# Interface edits in a nanobody designed against thermonuclease

Target, thermonuclease: MVKLYNYKAKVTKVIDGDTIDCDIDLGFNVHIFERFRLDGIDTPELTGADKEKGKEAKNIVTKELLNKEIAIETDKPLKTDKYGRWVATVYLDGVNYNETLLERGLAKKYGS

Starting nanobody (numbered sequentially, not by an antibody scheme): EVQLVESGGGLVQAGGSLRLSCVASGIILGRYDVAWYRQPPGNERDWVATILPDIPVYADSVKGRFTVSRDNAKNTLYLQMNSLEPEDTATYYCWDRFRQIWGQGTLVTVSS

Structure prediction before any mutation:
């Protein structure tokens, strides 16, 4: 069964706790490089009053995702957030990583 | 009631070592990411280190000098601080992110 809007990718950089750069394998020896925001969640910002919690979140996500092979699930059509950033759900070893961050208290639901 | 109690602070000369402890009651630490933060005099709390269930992550300023660990049988988080510098002077807090609970802190003073 072909699973649409799901891509194998390697995390090449962690920008902050909810934003990553990926090398995306589209098949046929075609790769693209895109920055994704983890859909539906917010981690603390790297600036302002919450910057130290943001640094913690970024370092944890870096330890867990950087240079790892993941699956990225996007919407049909590919959607952006309100700032024009591409959004995705990340799966690490078959587990929804976006939800894992919520459950661990590293992130809150977007807009909350 | 859930409490986190830090101990092990004190006065130490630069280049010295201290080991801090954080004992938890009312919760089981082994299931959660637990962190050390520190508040230098007159400043905001800075992130120091976090231990995921089995993996430590560190702020850049302490890498190679500090080691965080957890003893699940004693429900205790530790911070081993080596090669202490005057800028490490702060009140050190442990923090349970999931429950949003801080300890009361233990003062570390590093003399030059």
């Amino acid at each position: 069964m072909v699973k649409l809007y799901n891509y194998k990718a390697k995390v090449t950089k962690v920008i902050d706790g909810d934003t990553i750069d990926c090398d995306i394998d589209l098949g046929f020896n075609v790769h693209i490089f895109e920055r994704f925001r983890l859909d539906g969640i917010d981690t603390p910002e790297l600036t302002g009053a919450d910057k130290e919690k943001g640094k913690e979140a970024k370092n944890i996500v870096t330890k867990e995702l950087l240079n790892k092979e993941i699956a990225i699930e996007t919407d049909k059509p590919l959607k952006t957030d309100k700032y024009g950033r591409w959004v995705a759900t990340v799966y690490l070893d078959g587990v929804n990583y976006n939800e894992t961050l919520l459950e661990r208290g590293l992130a809150k639901k977007y807009g909350s | 009631e859930v409490q986190l109690v830090e101990s092990g602070g004190g006065l130490v000369q630069a280049g010295g070592s201290l080991r801090l402890s954080c004992v938890a009651s009312g919760i089981i630490l082994g299931r959660y990411d637990v962190a050390w933060y520190r508040q230098p005099p007159g400043n905001e709390r800075d992130w120091v280190a976090t231990i995921l269930p089995d993996i430590p992550v560190y702020a850049d300023s302490v890498k190679g000098r500090f080691t965080v660990s957890r003893d699940n049988a004693k429900n205790t988080l530790y911070l081993q601080m080596n090669s202490l510098e005057p800028e490490d002077t702060a009140t050190y807090y442990c923090w349970d992110r999931f429950r949003q609970i801080w300890g009361q802190g233990t003062l570390v003073t590093v003399s030059s």

All structures and changes in binding described here were predicted by computation, not measured.

## 1. R31K+F98P

Binder R31, in CDR1, had no steady target contact, and F98, in CDR3, grazed target E103. The predicted binding verdict for R31K+F98P was an improvement, and this variant became the working design. K31 also lacked a steady contact, whereas P98 rested against target R104. That contact may explain the gain, although neither edit was tested alone.

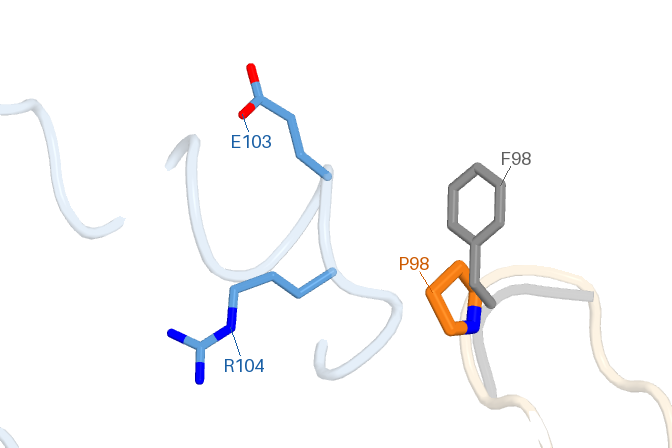
F98P beside target E103 and R104, with the old side chain in gray, the new one in orange and target residues in blue. In every panel, a dashed line is a polar contact in that particular model; the discussion ignores those that don't recur across predictions.

## 2. Y58T+R97I

Binder Y58, in CDR2, brushed target N59, while R97, in CDR3, formed a salt bridge with target E56 and lay against G105 and L106. In predicted binding, the Y58T+R97I variant was essentially unchanged, and it was not adopted. T58 still brushed N59, and I97 kept the G105 and L106 contacts. A new hydrogen bond from binder W47 to E56 may have offset the lost salt bridge.

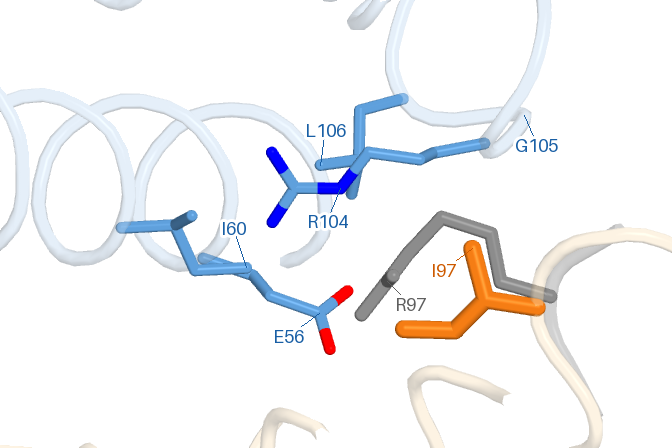
R97I with target E56, G105 and L106.

## 3. D33Q+L52G

Binder D33, in CDR1, formed a salt bridge with target R104, and L52, in CDR2, sat against target I60 and E64. Carrying D33Q+L52G, the binder was predicted to interact far more weakly than the working design, and both edits were dropped. No reliable pose emerged. Glutamine removed a complementary charge and glycine a nonpolar side chain, so either could have been responsible.

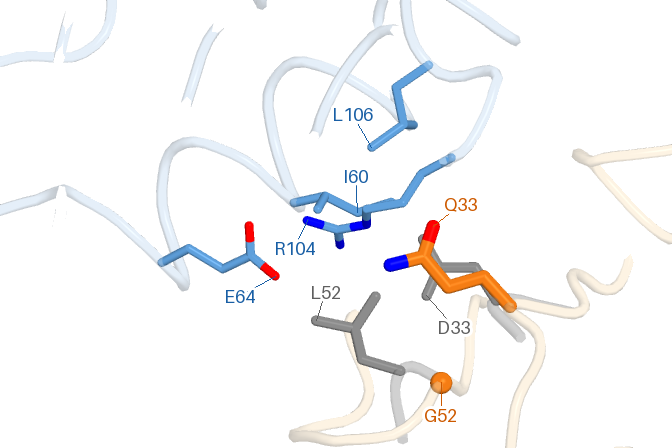
D33Q+L52G laid onto the working design's pose, with target I60, E64 and R104.

## 4. W95I+P98S

In the binder's CDR3, W95 contacted target K53 and P98 contacted target R104. The computed verdict for W95I+P98S was that binding held about steady, and the working design was retained. I95 had no steady target contact, while S98 still met R104. The tryptophan's contact therefore appeared dispensable, at least alongside S98.

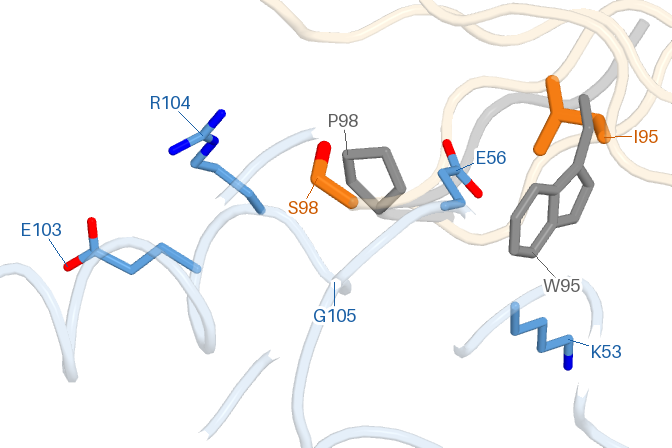
W95I+P98S with target K53, E56 and R104.

## 5. V57F

Binder V57, in CDR2, lay against K63 on a target helix. In modelled binding, the V57F variant was severely impaired, and it was discarded. The binder could not be placed with confidence. A phenyl ring probably needed more room than was available where the compact valine had met the helix.

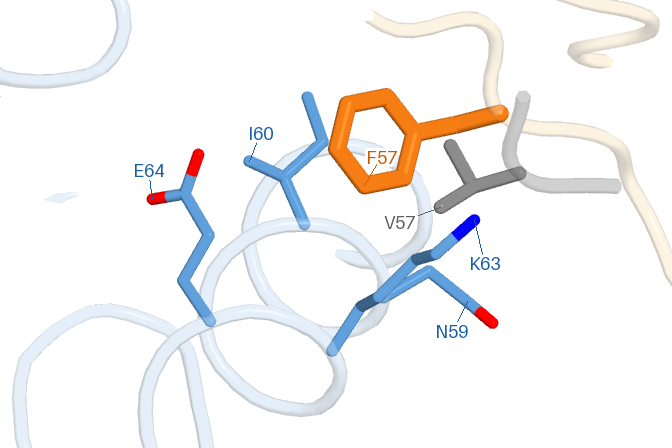
V57F with target N59, I60, K63 and E64.

## 6. D33Y

This edit replaced the binder aspartate that paired with target R104. With D33Y, the binder formed a much weaker predicted interaction than the working design, so D33 stayed. The bound arrangement was uncertain. Loss of the negative charge facing the arginine was the simplest explanation, although tyrosine's bulk may have added to the cost.

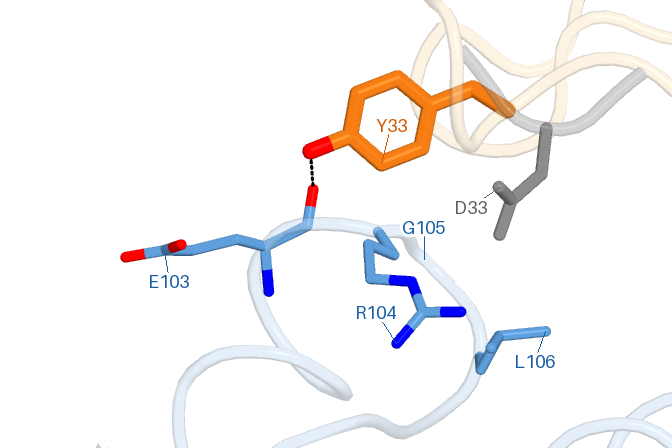
D33Y with target E103, R104, G105 and L106.

## 7. P56Y+R97Y

Binder P56, in CDR2, made glancing contact with target K63, while R97 paired with target E56 and touched G105 and L106. For P56Y+R97Y, the verdict was a large fall in predicted binding, and neither edit was kept. No dependable complex was obtained. Replacing proline may have loosened CDR2, or either tyrosine may have crowded the interface.

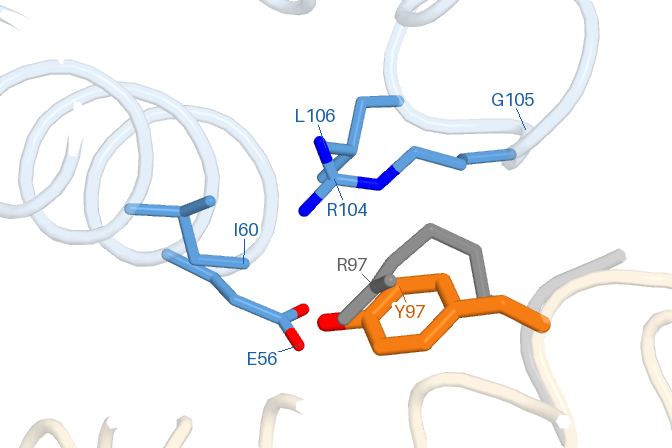
R97Y laid onto the working design's pose, with target E56, G105 and L106.

## 8. Y58G+R97M

Binder Y58 only skimmed target N59, whereas R97 engaged target E56, G105 and L106. Binding of the Y58G+R97M variant was predicted to be greatly impaired, and the variant was set aside. Its position on the target was unresolved. The lost salt bridge alone seemed an insufficient explanation, because variant 2 had tolerated that loss. Glycine may have made CDR2 too flexible, or methionine may have fitted less well than isoleucine.

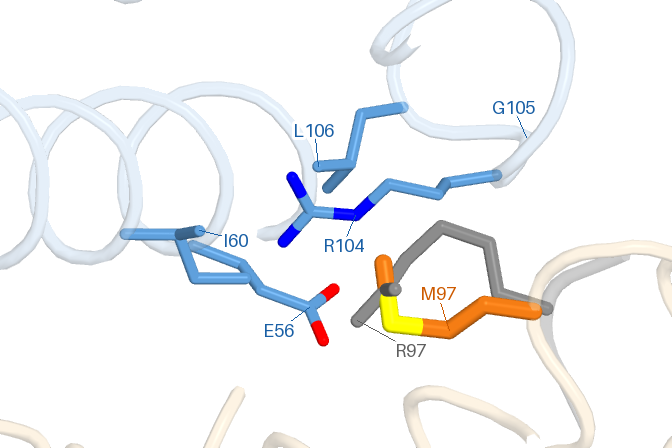
R97M with target E56, G105 and L106.

## 9. L52E+V57W

Binder L52 met target I60 and E64, and V57 met target K63. Bearing L52E+V57W, the binder was expected to hold the target far more weakly than the working design, which remained in place. No trustworthy pose was found. Glutamate may have been repelled by E64, and tryptophan probably posed the size problem inferred for V57F.

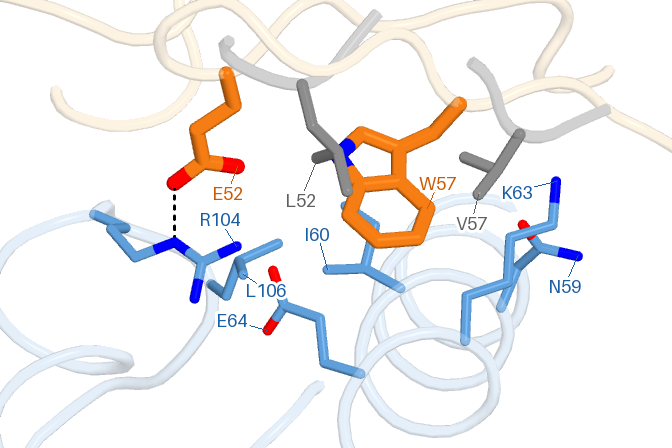
L52E+V57W with target I60, K63 and E64.

## 10. T50R+R97F

Binder T50, in CDR2, hydrogen-bonded to target E56 and nestled against it and I60. Binder R97 paired with the same glutamate and touched target G105 and L106. The modelled verdict on T50R+R97F was much worse binding, and the pair was rejected. No binding mode was well defined. Although arginine could in principle complement E56, it may have been too long for the threonine's space, and its effect could not be separated from that of R97F.

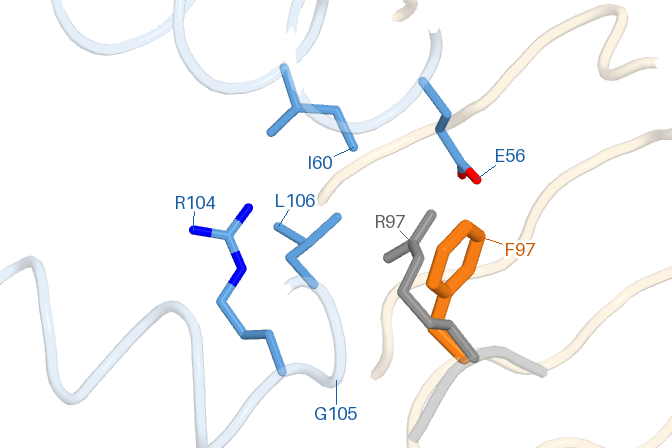
R97F laid onto the working design's pose, with target E56, I60 and L106.

## 11. D33S+T50L

Binder D33 supplied the salt bridge to target R104, and T50 the hydrogen bond to target E56 beside I60. In computed binding, the D33S+T50L variant was heavily impaired, and it was not carried forward. It yielded no reliable placement. Serine lacked the charge and leucine the hydroxyl used in those interactions, and either loss could have mattered.

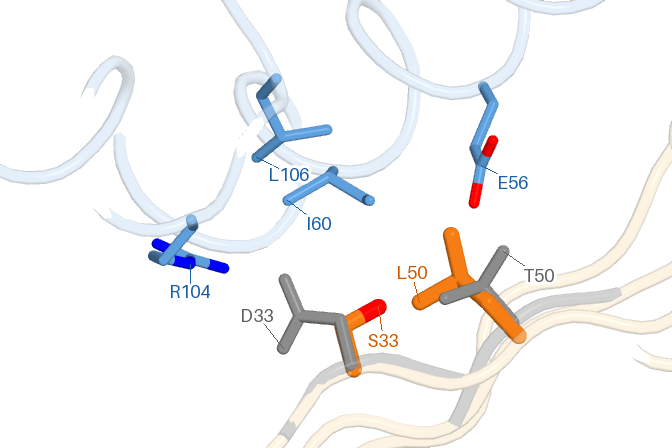
D33S+T50L laid onto the working design's pose, with target E56, I60 and R104.

## 12. R97H

Binder R97 formed its salt bridge with target E56 while lying along loop residues G105 and L106. Carrying R97H, the binder formed a stronger predicted interaction than the working design, and the edit was adopted. H97 lay against E56, hydrogen-bonded to it and retained contact with L106. Elsewhere, binder Q100 gained a hydrogen bond to the backbone of target G105, and binder framework residue W102 met target K53. The compact, polar ring may have satisfied E56 while letting nearby residues settle onto the target.

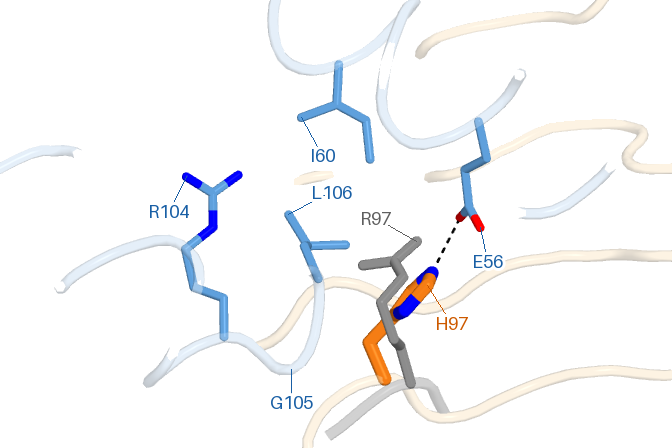
R97H with target E56, G105 and L106.

## 13. H97Q+P98W

Binder H97 hydrogen-bonded to target E56 and touched L106, while P98 now only grazed target R104 and G105. The verdict for H97Q+P98W was a steep decline in predicted binding, and both edits were discarded. The complex could not be modelled confidently. Glutamine, though able to form hydrogen bonds, may not have reproduced the ring's fit, or tryptophan may have disturbed CDR3.

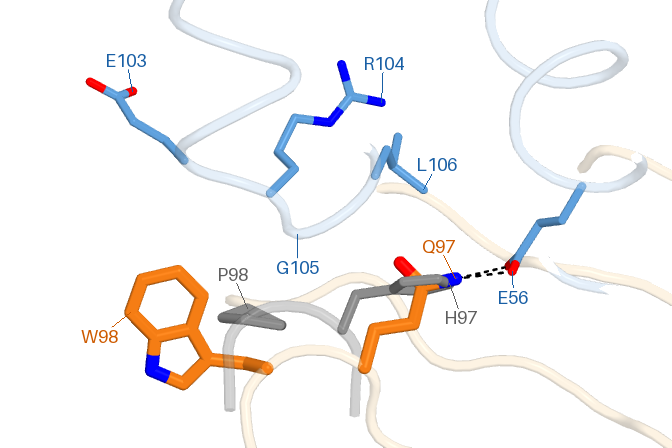
H97Q+P98W with target E56, R104, G105 and L106.

## 14. L52I+P98F

Binder L52 rested against target I60 and E64, and P98 brushed target R104 and G105. In predicted binding, the L52I+P98F variant was improved, and it became the working design. I52 kept the same partners, and F98, the starting residue restored, lightly touched target E103 and R104. These similar contacts did not explain the gain, which could not be assigned to either edit.

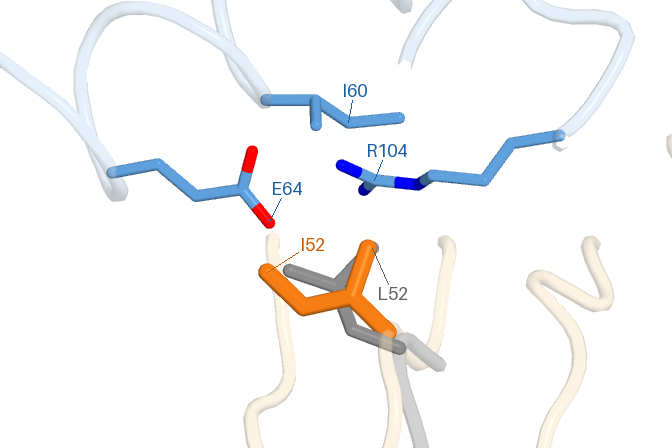
L52I with target I60, E64 and R104.

## 15. I52E

Binder I52 presented a nonpolar side chain to target I60 and E64. With I52E, the binder's computed interaction was far weaker than that of the working design, and isoleucine was retained. No credible pose emerged. A carboxylate probably suited neither the hydrophobic I60 nor the like-charged E64, suggesting that glutamate could also have harmed variant 9.

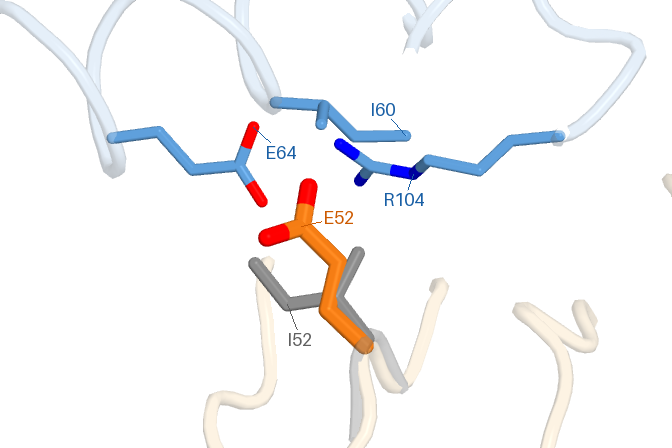
I52E laid onto the working design's pose, with target I60, E64 and R104.

## 16. I52F+I55Q

In the binder's CDR2, I52 contacted target I60 and E64, and I55 contacted target K63. The predicted verdict for I52F+I55Q was roughly steady binding, so the working design stood. F52 lay against target R104 instead, and Q55 kept the K63 contact. Binder Y32 newly met target E103 and R104, and binder V57 reached I60. These additions may have compensated for the contacts that position 52 gave up.

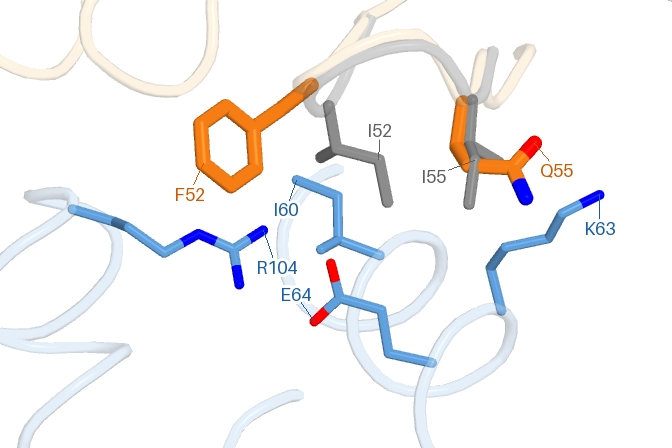
I52F+I55Q with target I60, K63, E64 and R104.

## 17. D33H+F98L

Binder D33 paired with target R104, while F98 skimmed target E103 and R104. In modelled binding, the D33H+F98L variant was sharply impaired, and it was dropped. Its pose remained uncertain. Loss of the salt bridge was the likelier cause, given the other results at position 33, although F98L was not tested separately.

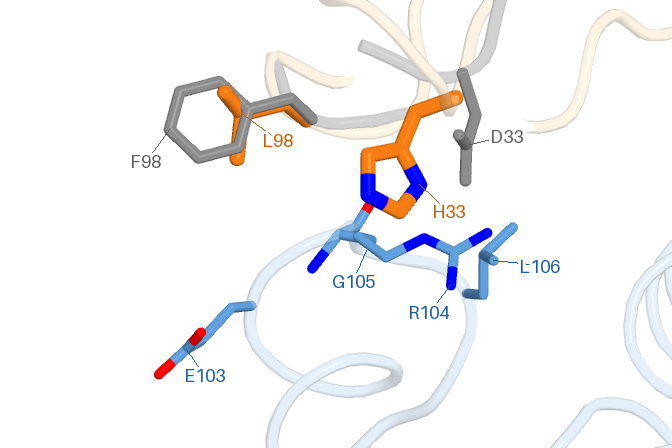
D33H+F98L laid onto the working design's pose, with target E103 and R104.

## 18. I55Q+F98Y

Binder I55 lay against target K63, and F98 made marginal contact with target E103 and R104. Carrying I55Q+F98Y, the binder formed a predicted interaction that about matched that of the working design, and the edits were not adopted. Both new residues kept their predecessors' contacts, suggesting that these sites accepted added polarity without benefiting from it.

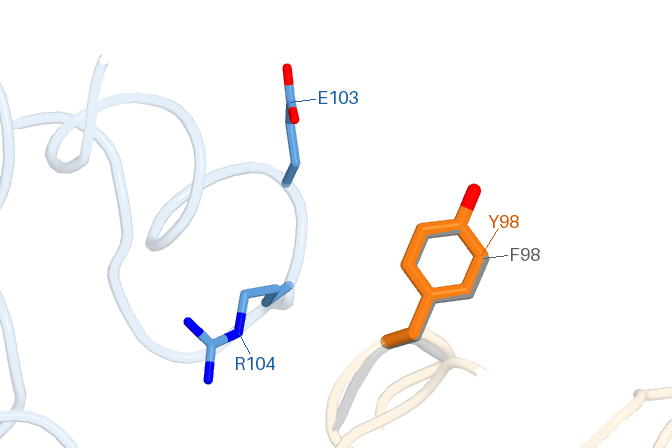
F98Y with target E103 and R104.

## Final design and target preferences

The best design overall was variant 14, which differed from the start by R31K+L52I+R97H, position 98 having returned to phenylalanine. It was predicted to bind far better than the starting nanobody, and its interface was modelled with confidence.

Final sequence: EVQLVESGGGLVQAGGSLRLSCVASGIILGKYDVAWYRQPPGNERDWVATIIPDIPVYADSVKGRFTVSRDNAKNTLYLQMNSLEPEDTATYYCWDHFRQIWGQGTLVTVSS

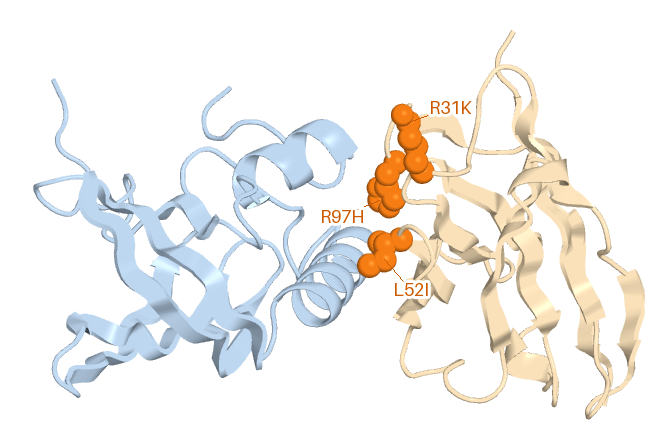
The whole final complex, with the target in pale blue, the binder in pale orange and side chains that differ from the start as orange spheres.

The predictions favored aspartate at binder position 33, opposite target R104, and hydrogen-bonding partners around target E56, supplied by binder Y37, T50 and H97. Histidine at 97 was the only improvement isolated by a single edit, and it indicated that E56 did not require a salt bridge. Along the target helix bearing I60, K63 and E64, the predictions favored a hydrophobic residue at binder position 52, with isoleucine in the best design, and the compact valine at 57.

Binder framework residues Y37 and W47 covered the stretch of target from E52 to N59, and binder D46 sat near the like-charged E52, but none of these was varied. Positions 55, 95 and 98 appeared more permissive: in paired edits they tolerated glutamine, isoleucine, and proline, serine or tyrosine, respectively.

The predictions disfavored replacing binder D33, placing glutamate at 52 and putting a large aromatic residue at 57. On weaker evidence, drawn only from paired edits, they also argued against glycine at 52 or 58, larger residues at 50, and phenylalanine or tyrosine at 97.